Interviewer: We begin with a 73-residue minibinder built against a DUF7660 family protein from Bacillaceae. These are the two chains.
Target: MKNSKELKAFAIGDDFKLKIVQVVISHSKDIAVFWLRDVEGYTNEEIAKFKVCEFPLDKKVYIKDYGETTARELMKEIGEYPAFVFSKENDNDYYENWLSDLEKDEMDIWDKCNYVRTKDDLISFINLLRTDLKTNEEEWENTTLEAYLESIEAWMTNANKLSDKPNWKDFAQILVSGRFYE
Starting binder: SSEERKEAKKELQAQARAVFKALARRYGRDSIRVIRAINYFGSLLRRLGGRLPTPEEAEEIIEELERWVRENA
How does the starting design sit?

Designer: It lays two helices and the loop between them on the target. On helix 1, Lys9, Gln13 and Arg17 reach the target's Asp38, Glu40 and Gly41. The loop, residues 29 to 31, meets target Lys64, Asp65 and Ser87. Helix 2 sets Ile32, Ile35, Ile38 and Asn39 against a largely greasy surface that includes target Ile63 and Phe84, while Arg33, Arg36 and Arg46 pair with target Asp65, Glu77 and Glu80. Structures and outcomes alike are computed, not measured, so take every effect on binding as a prediction. Whether any of these designs really binds is unknown.

Interviewer: The first step puts tyrosine in place of Ser31 and valine in place of Arg36. Where does this variant land relative to the parent sequence?

Designer: In the parent sequence, Ser31 hydrogen-bonds to target Asp65 and Arg36 forms a salt bridge with target Glu77. The variant is predicted to land far below it, so the parent sequence stays. Tyr31 does find new company in target Ile63, Tyr66, Leu74 and Phe86, but Val36 hardly meets Glu77. The whole pose shifts, and Lys9 loses its salt bridge with target Asp38. Probably the new greasy contacts don't repay the lost charge pairs, though two substitutions made together can't be told apart.

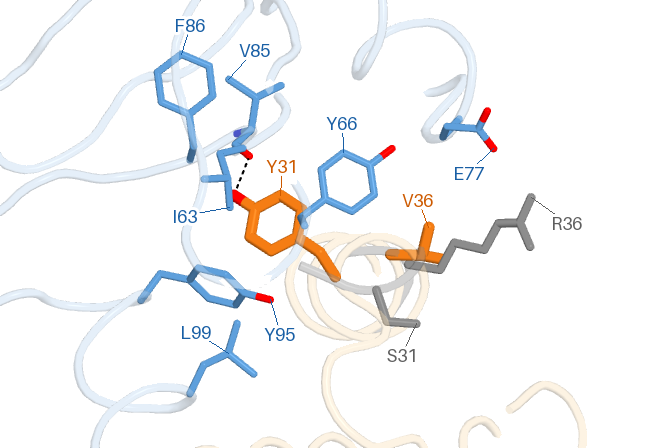
Tyrosine in place of Ser31 and valine in place of Arg36, old side chains gray and new ones orange, near target residues in blue including Ile63, Tyr66 and Glu77. In every panel, a dashed line is a polar contact in that particular model; some don't hold up in repeat predictions, and the text doesn't count them.

Interviewer: Next come four substitutions: leucine in place of Phe20, lysine in place of Arg29, tyrosine in place of Phe41 and threonine in place of Leu45. Stronger binder, weaker binder, or no change?

Designer: Phe20 only grazes target Val39 and Glu40, Arg29 lies on Ser87, Phe41 rests on Val39, and Leu45 covers Asp38 and Val39. The prediction is a weaker binder, and the parent sequence is kept. Lys29 gains a salt bridge with target Glu40 and a hydrogen bond to Gln22, and Tyr41 still rests on Val39. Thr45, however, has no lasting contact, and Gln13 loses its hydrogen bond to the backbone of Asp38. The smaller Thr45 may simply leave a gap, but the four come as a package.

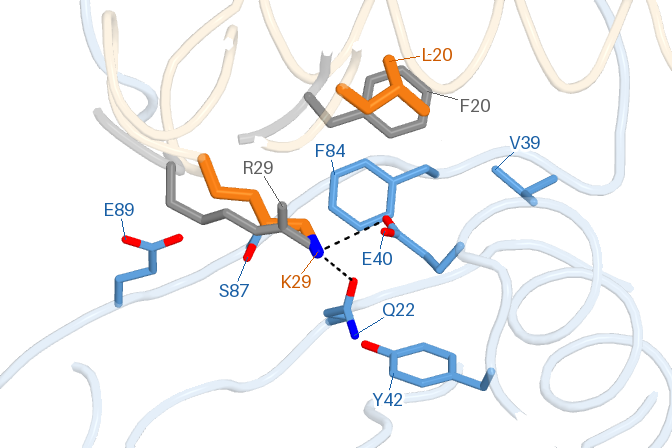
Lysine in place of Arg29 and leucine in place of Phe20, near target Gln22, Val39, Glu40 and Ser87.

Interviewer: Now lysine replaces both Arg36 and Arg46. Is this variant expected to be a stronger binder than the parent sequence?

Designer: Arg36 pairs with target Glu77. Arg46 pairs with Glu80, lies against it, and hydrogen-bonds to the backbone of Tyr81. The variant is predicted to be about equivalent, so the parent sequence doesn't change. Lys46 keeps both the salt bridge and the hydrogen bond, while Lys36 makes no steady contact. Keeping the positive charge at 46 is probably what matters there.

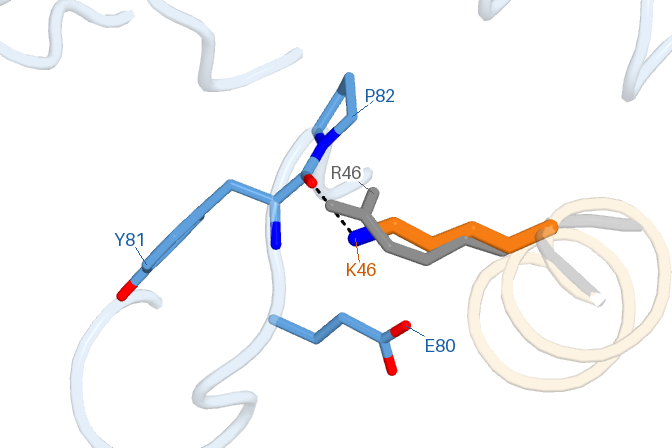
Lysine in place of Arg46, near target Glu80, Tyr81 and Pro82.

Interviewer: Then serine in place of Ile35 and methionine in place of Ile62. Could that cost the binder some of its grip on the target?

Designer: Ile35 packs against target Ile63, Phe84 and Val85; Ile62, on helix 3, touches nothing on the target. No, the modelled grip tightens, and both substitutions carry forward. Yet Ser35 keeps only Phe84, and Met62 is as remote as Ile62 was. Binder Asp30 now also lies on target Lys64. The contacts don't really explain the gain, since the greasy contact at 35 shrinks.

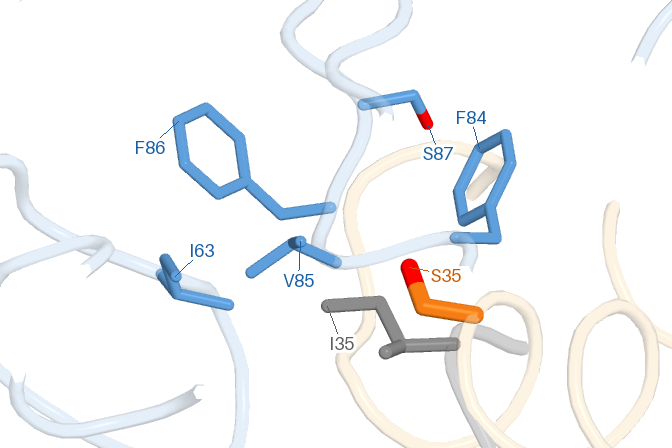
Serine in place of Ile35, near target Ile63, Phe84 and Val85.

Interviewer: With those in place, glutamine replaces Ser31 and asparagine replaces the new Ser35. Where is this expected to land against the parent sequence?

Designer: Ser31 hydrogen-bonds to target Asp65, and Ser35 rests on Phe84. The prediction is below, and the parent sequence stands. On paper the contacts look richer: Gln31 keeps Asp65 and adds Lys64, while Asn35 keeps Phe84 and adds a hydrogen bond to the backbone of Val85. Only Asp30's packing on Lys64 goes. Both new side chains are larger, which may suit these spots less well, but the contacts don't settle it.

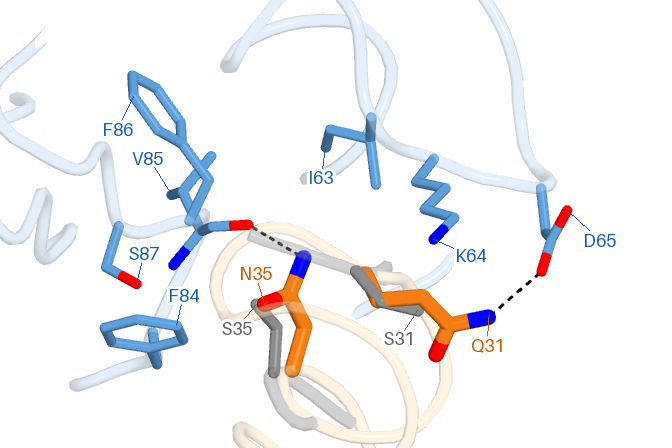
Asparagine in place of Ser35 and glutamine in place of Ser31, near target Lys64, Asp65, Phe84 and Val85.

Interviewer: The following step has leucine in place of Gln13 and isoleucine in place of Arg36. Which bin: stronger, weaker, or no change?

Designer: Gln13 hydrogen-bonds to the backbone of target Asp38 and lies against Gly41; Arg36 holds Glu77. This falls in the weaker bin, by a large predicted margin, and isn't adopted. Leu13 still lies on Gly41 but loses the hydrogen bond, and Ile36 finds no steady partner. A likely reason is that greasy side chains can't replace the polar links lost at both positions.

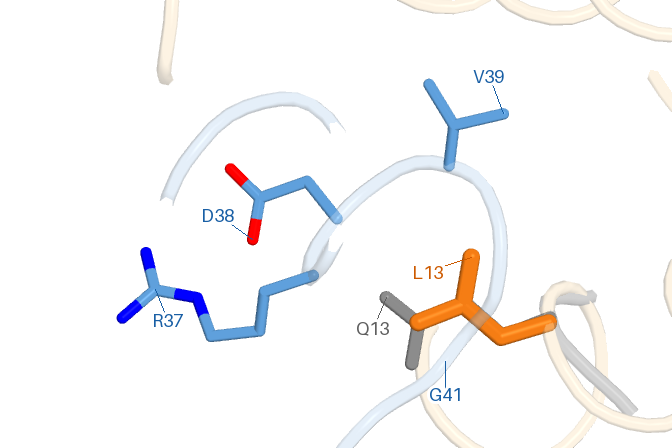
Leucine in place of Gln13, near target Arg37, Asp38, Val39 and Gly41.

Interviewer: Now glutamate in place of Gln15 and arginine in place of Glu66. Is a stronger binder predicted?

Designer: Neither Gln15 nor Glu66 touches the target. Yes, stronger by prediction, and both substitutions are carried forward. Glu15 and Arg66 don't touch it either. Arg29 now lies on target Lys88 but loses a backbone hydrogen bond to Ser87, and Arg46 loses one to the backbone of Pro82. Nothing in these contacts accounts for the gain.

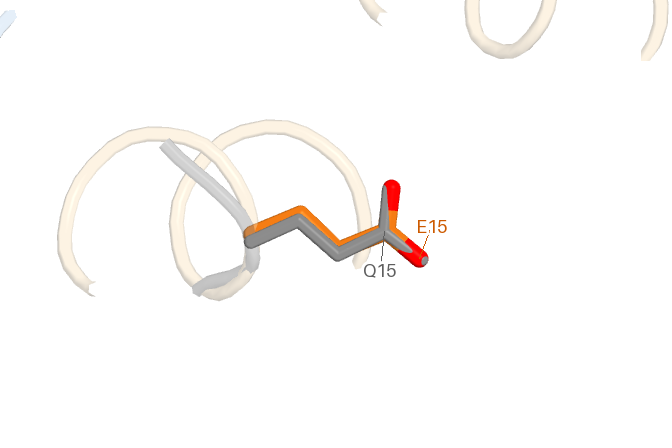
Glutamate in place of Gln15, with no target residue close enough to be drawn.

Interviewer: Four at once: tyrosine in place of Lys9, valine in place of Ser31, arginine in place of Gly42 and isoleucine in place of Leu45. Could they loosen the grip?

Designer: By now Lys9 only brushes target Asp38. Ser31 hydrogen-bonds to Asp65, Gly42 lightly meets Trp35 and Val39, and Leu45 covers Asp38 and Val39. Yes, the expected grip loosens badly, and the parent sequence is retained. The model can't place this variant reliably, so no new contacts can be read. Arginine's bulk where glycine has no side chain may be part of the trouble, but nothing isolates it.

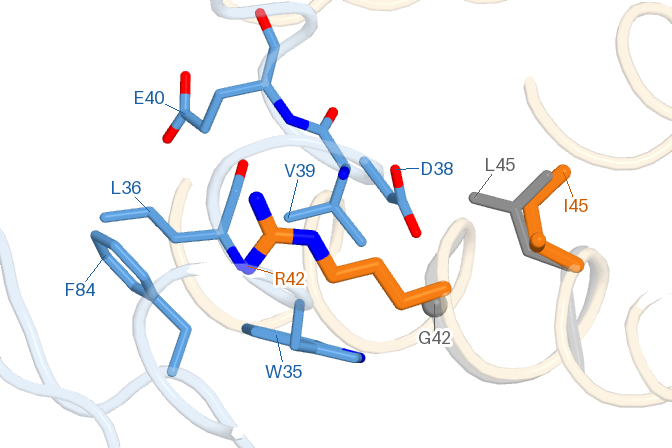
Arginine in place of Gly42 and isoleucine in place of Leu45, near target Trp35, Asp38 and Val39.

Interviewer: Next, arginine in place of Lys9 and lysine in place of Tyr27. Where does the prediction put it?

Designer: Lys9 brushes target Asp38, and Tyr27 hydrogen-bonds to Lys64 through its own backbone. It lands below the parent sequence, which remains. Arg9 forms a salt bridge with Asp38, and Lys27 keeps the backbone bond. Elsewhere, though, Arg33 loses its salt bridge with target Asp65, and Arg29 trades its packing on Ser87 and Lys88 for a salt bridge with Glu40. The loss at Asp65 may outweigh the gain at Asp38.

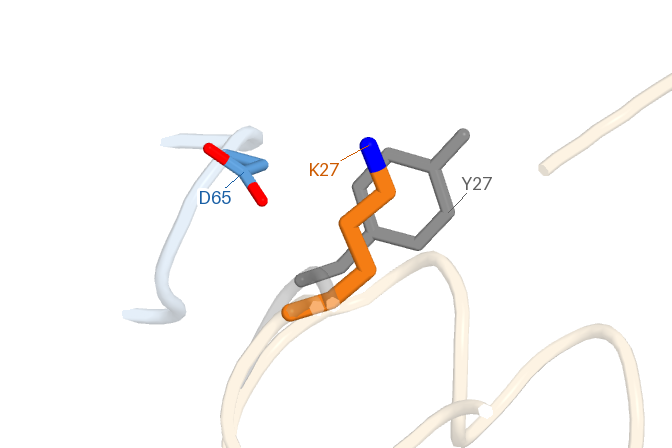
Lysine in place of Tyr27, near target Asp65.

Interviewer: Another four: methionine in place of Lys9, glutamine in place of Lys21, aspartate in place of Leu45 and leucine in place of Ala73. Stronger, weaker, or no change?

Designer: Lys9 brushes Asp38, Leu45 covers Asp38 and Val39, and Lys21 and Ala73 touch nothing on the target. The computed answer is a stronger binder, and all four are carried forward. Asp45 sits uncomfortably near target Asp38, a like charge, but forms a salt bridge with Arg117. Met9 grazes both of those residues, and Arg51 gains a backbone hydrogen bond to Arg117. The opposite charge facing Arg117 plausibly helps, though no variant tests it alone.

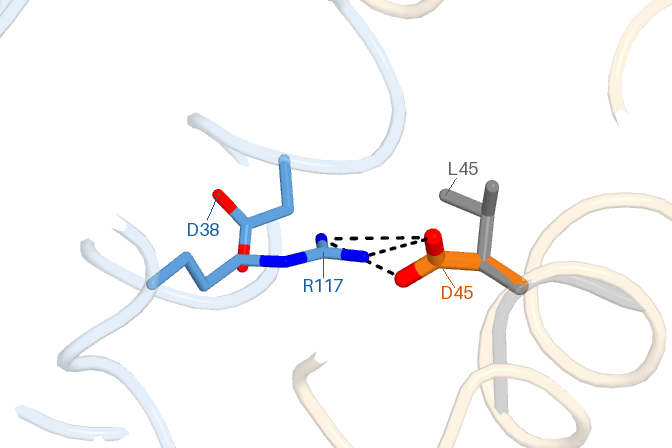
Aspartate in place of Leu45, near target Asp38 and Arg117.

Interviewer: On that background, histidine replaces Arg51 and glutamine replaces Leu52. Is it modelled as a stronger binder?

Designer: Arg51 makes that backbone hydrogen bond to Arg117 and lies on target Asn167; Leu52 packs against Thr118. No, weaker, and the parent sequence holds. His51 stays on Asn167 and hydrogen-bonds to it, but the backbone bond to Arg117 is gone. Gln52 merely skims Arg117, Thr118 and Trp168. Polar glutamine is probably a poorer match for the spot where leucine packs.

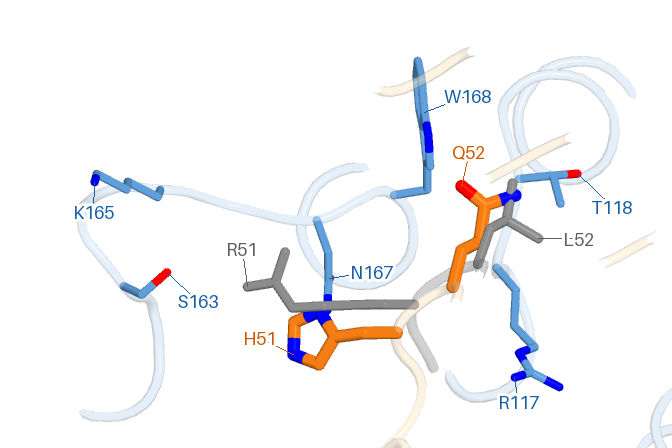
Histidine in place of Arg51 and glutamine in place of Leu52, near target Arg117, Thr118 and Asn167.

Interviewer: Then glutamate in place of Arg46 and methionine in place of Leu48. Does the binder lose grip?

Designer: Arg46 pairs with target Glu80 and hydrogen-bonds to the backbones of Tyr81 and Pro82; Leu48 just reaches Arg117. Yes, the predicted loss of grip is large, and neither substitution is kept. Glu46 hydrogen-bonds to target Trp35 instead, and Met48 has no steady contact. The reversed charge at 46 likely hurts, because glutamate would repel Glu80 where arginine attracts it.

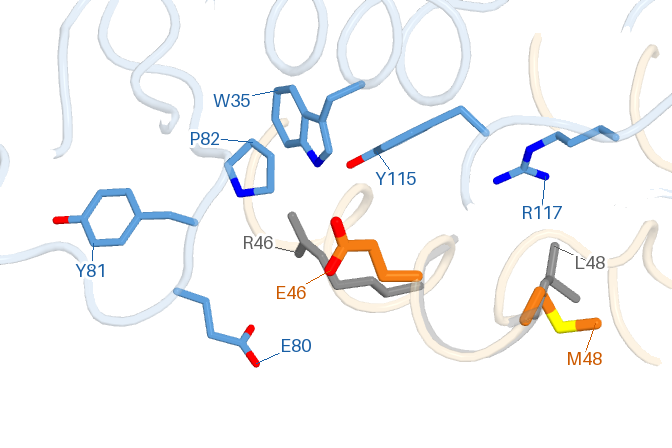
Glutamate in place of Arg46 and methionine in place of Leu48, near target Trp35, Glu80, Tyr81 and Arg117.

Interviewer: This step brings methionine in place of Phe20, alanine in place of Tyr27, alanine in place of Arg33 and asparagine in place of Asp45. Above or below the parent sequence?

Designer: Phe20 grazes target Val39, Tyr27's backbone bonds to Lys64, Arg33 pairs with Asp65, and Asp45 pairs with Arg117. Below, the prediction says, so the parent sequence stays. Ala27 keeps the backbone bond, but Met20, Ala33 and Asn45 have no steady contact. Arg36 also loses its salt bridge with Glu77. Uncharged side chains at 33 and 45 can't form those salt bridges, which probably contributes.

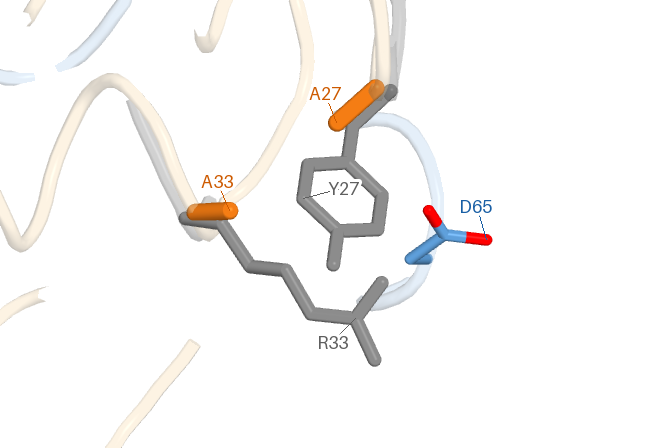
Alanine in place of both Tyr27 and Arg33, near target Asp65.

Interviewer: Now leucine in place of Ile32 and alanine in place of Ser35. Which bin does the model choose?

Designer: Ile32 packs against target Ile63, Asp65 and Tyr66 and shares a backbone-to-backbone hydrogen bond with Lys64. Ser35 now hydrogen-bonds to the backbone of Val85. It's the weaker bin, and the parent sequence is unchanged. Leu32 keeps Ile63 and Tyr66 and adds Leu74 but loses the bond with Lys64; Ala35 rests on Phe84 only. Alanine has no polar group to replace serine's bond, a likely part of the loss.

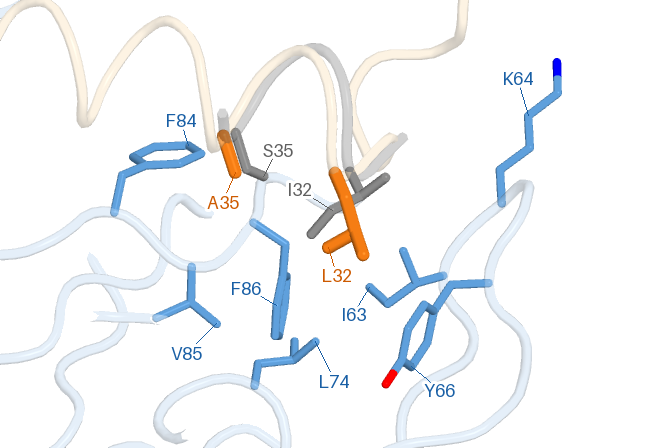
Leucine in place of Ile32 and alanine in place of Ser35, near target Ile63, Lys64, Tyr66, Phe84 and Val85.

Interviewer: And valine in place of Arg17 with lysine in place of Arg29. Is a stronger binder expected?

Designer: Arg17 hydrogen-bonds to the backbone of target Glu40, and Arg29 lies over Ile20, Ser87 and Lys88. No, it's predicted to be far weaker, and the parent sequence stands. The model has no trustworthy placement for this variant, so its contacts can't be read. Valine can't make arginine's hydrogen bond, which may matter, but the pair is untested separately.

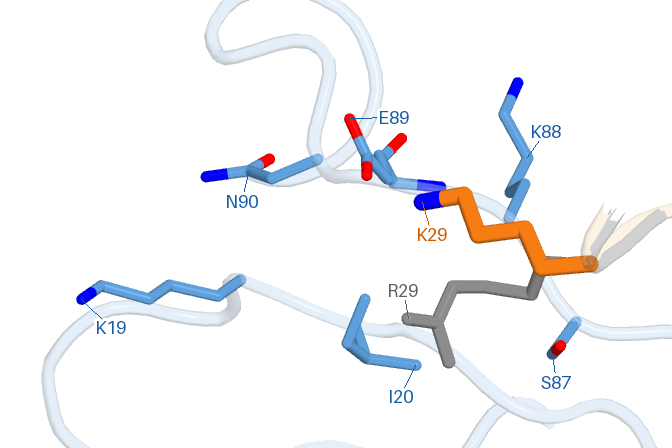
Lysine in place of Arg29, near target Ile20, Ser87 and Lys88.

Interviewer: So which sequence stands at the end?

Designer: The one from the step that brought in Asp45. It also carries Met9, Glu15, Gln21, Ser35, Met62, Arg66 and Leu73, and is predicted to be far stronger than the starting design.
Final binder: SSEERKEAMKELQAEARAVFQALARRYGRDSIRVSRAINYFGSLDRRLGGRLPTPEEAEEIMEELRRWVRENL

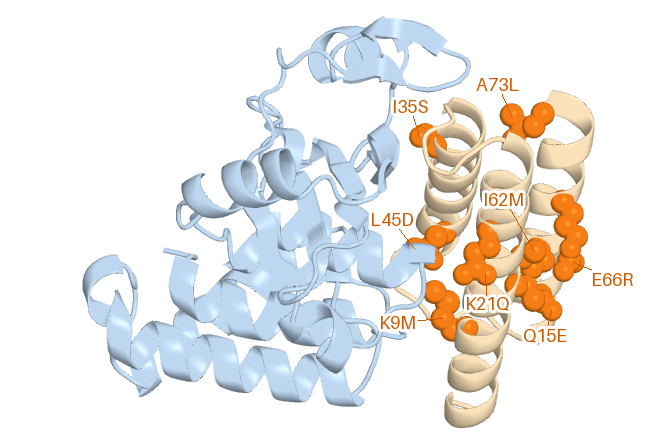
The whole final complex, target pale blue and binder pale orange, with the side chains that differ from the start as orange spheres.

Interviewer: What does this target want from a binder?

Designer: The predictions favor a greasy core framed by well-placed charges. Ile32 and Ile38 supply the core, against target Ile63, Tyr66 and Phe84, with Asn39 bonding to Phe84's backbone. Position 35 does best with serine, small and polar: isoleucine, asparagine and alanine all rank lower, the last two alongside other changes. Position 46 needs a positive charge facing Glu80; lysine serves, glutamate seems not to. Arg33 suits Asp65. At 36, lysine is tolerated, while valine and isoleucine appear only in much weaker pairs. Aspartate at 45 seems to suit Arg117. Gln13 and Arg17 look worth keeping for their bonds to the target's backbone, as does the small Ser31 beside Asp65. What to avoid is greasy side chains in place of those polar links, and trusting contact tallies alone: some variants gain contacts and still rank lower, and two helpful changes, at 15 and 66, never touch the target.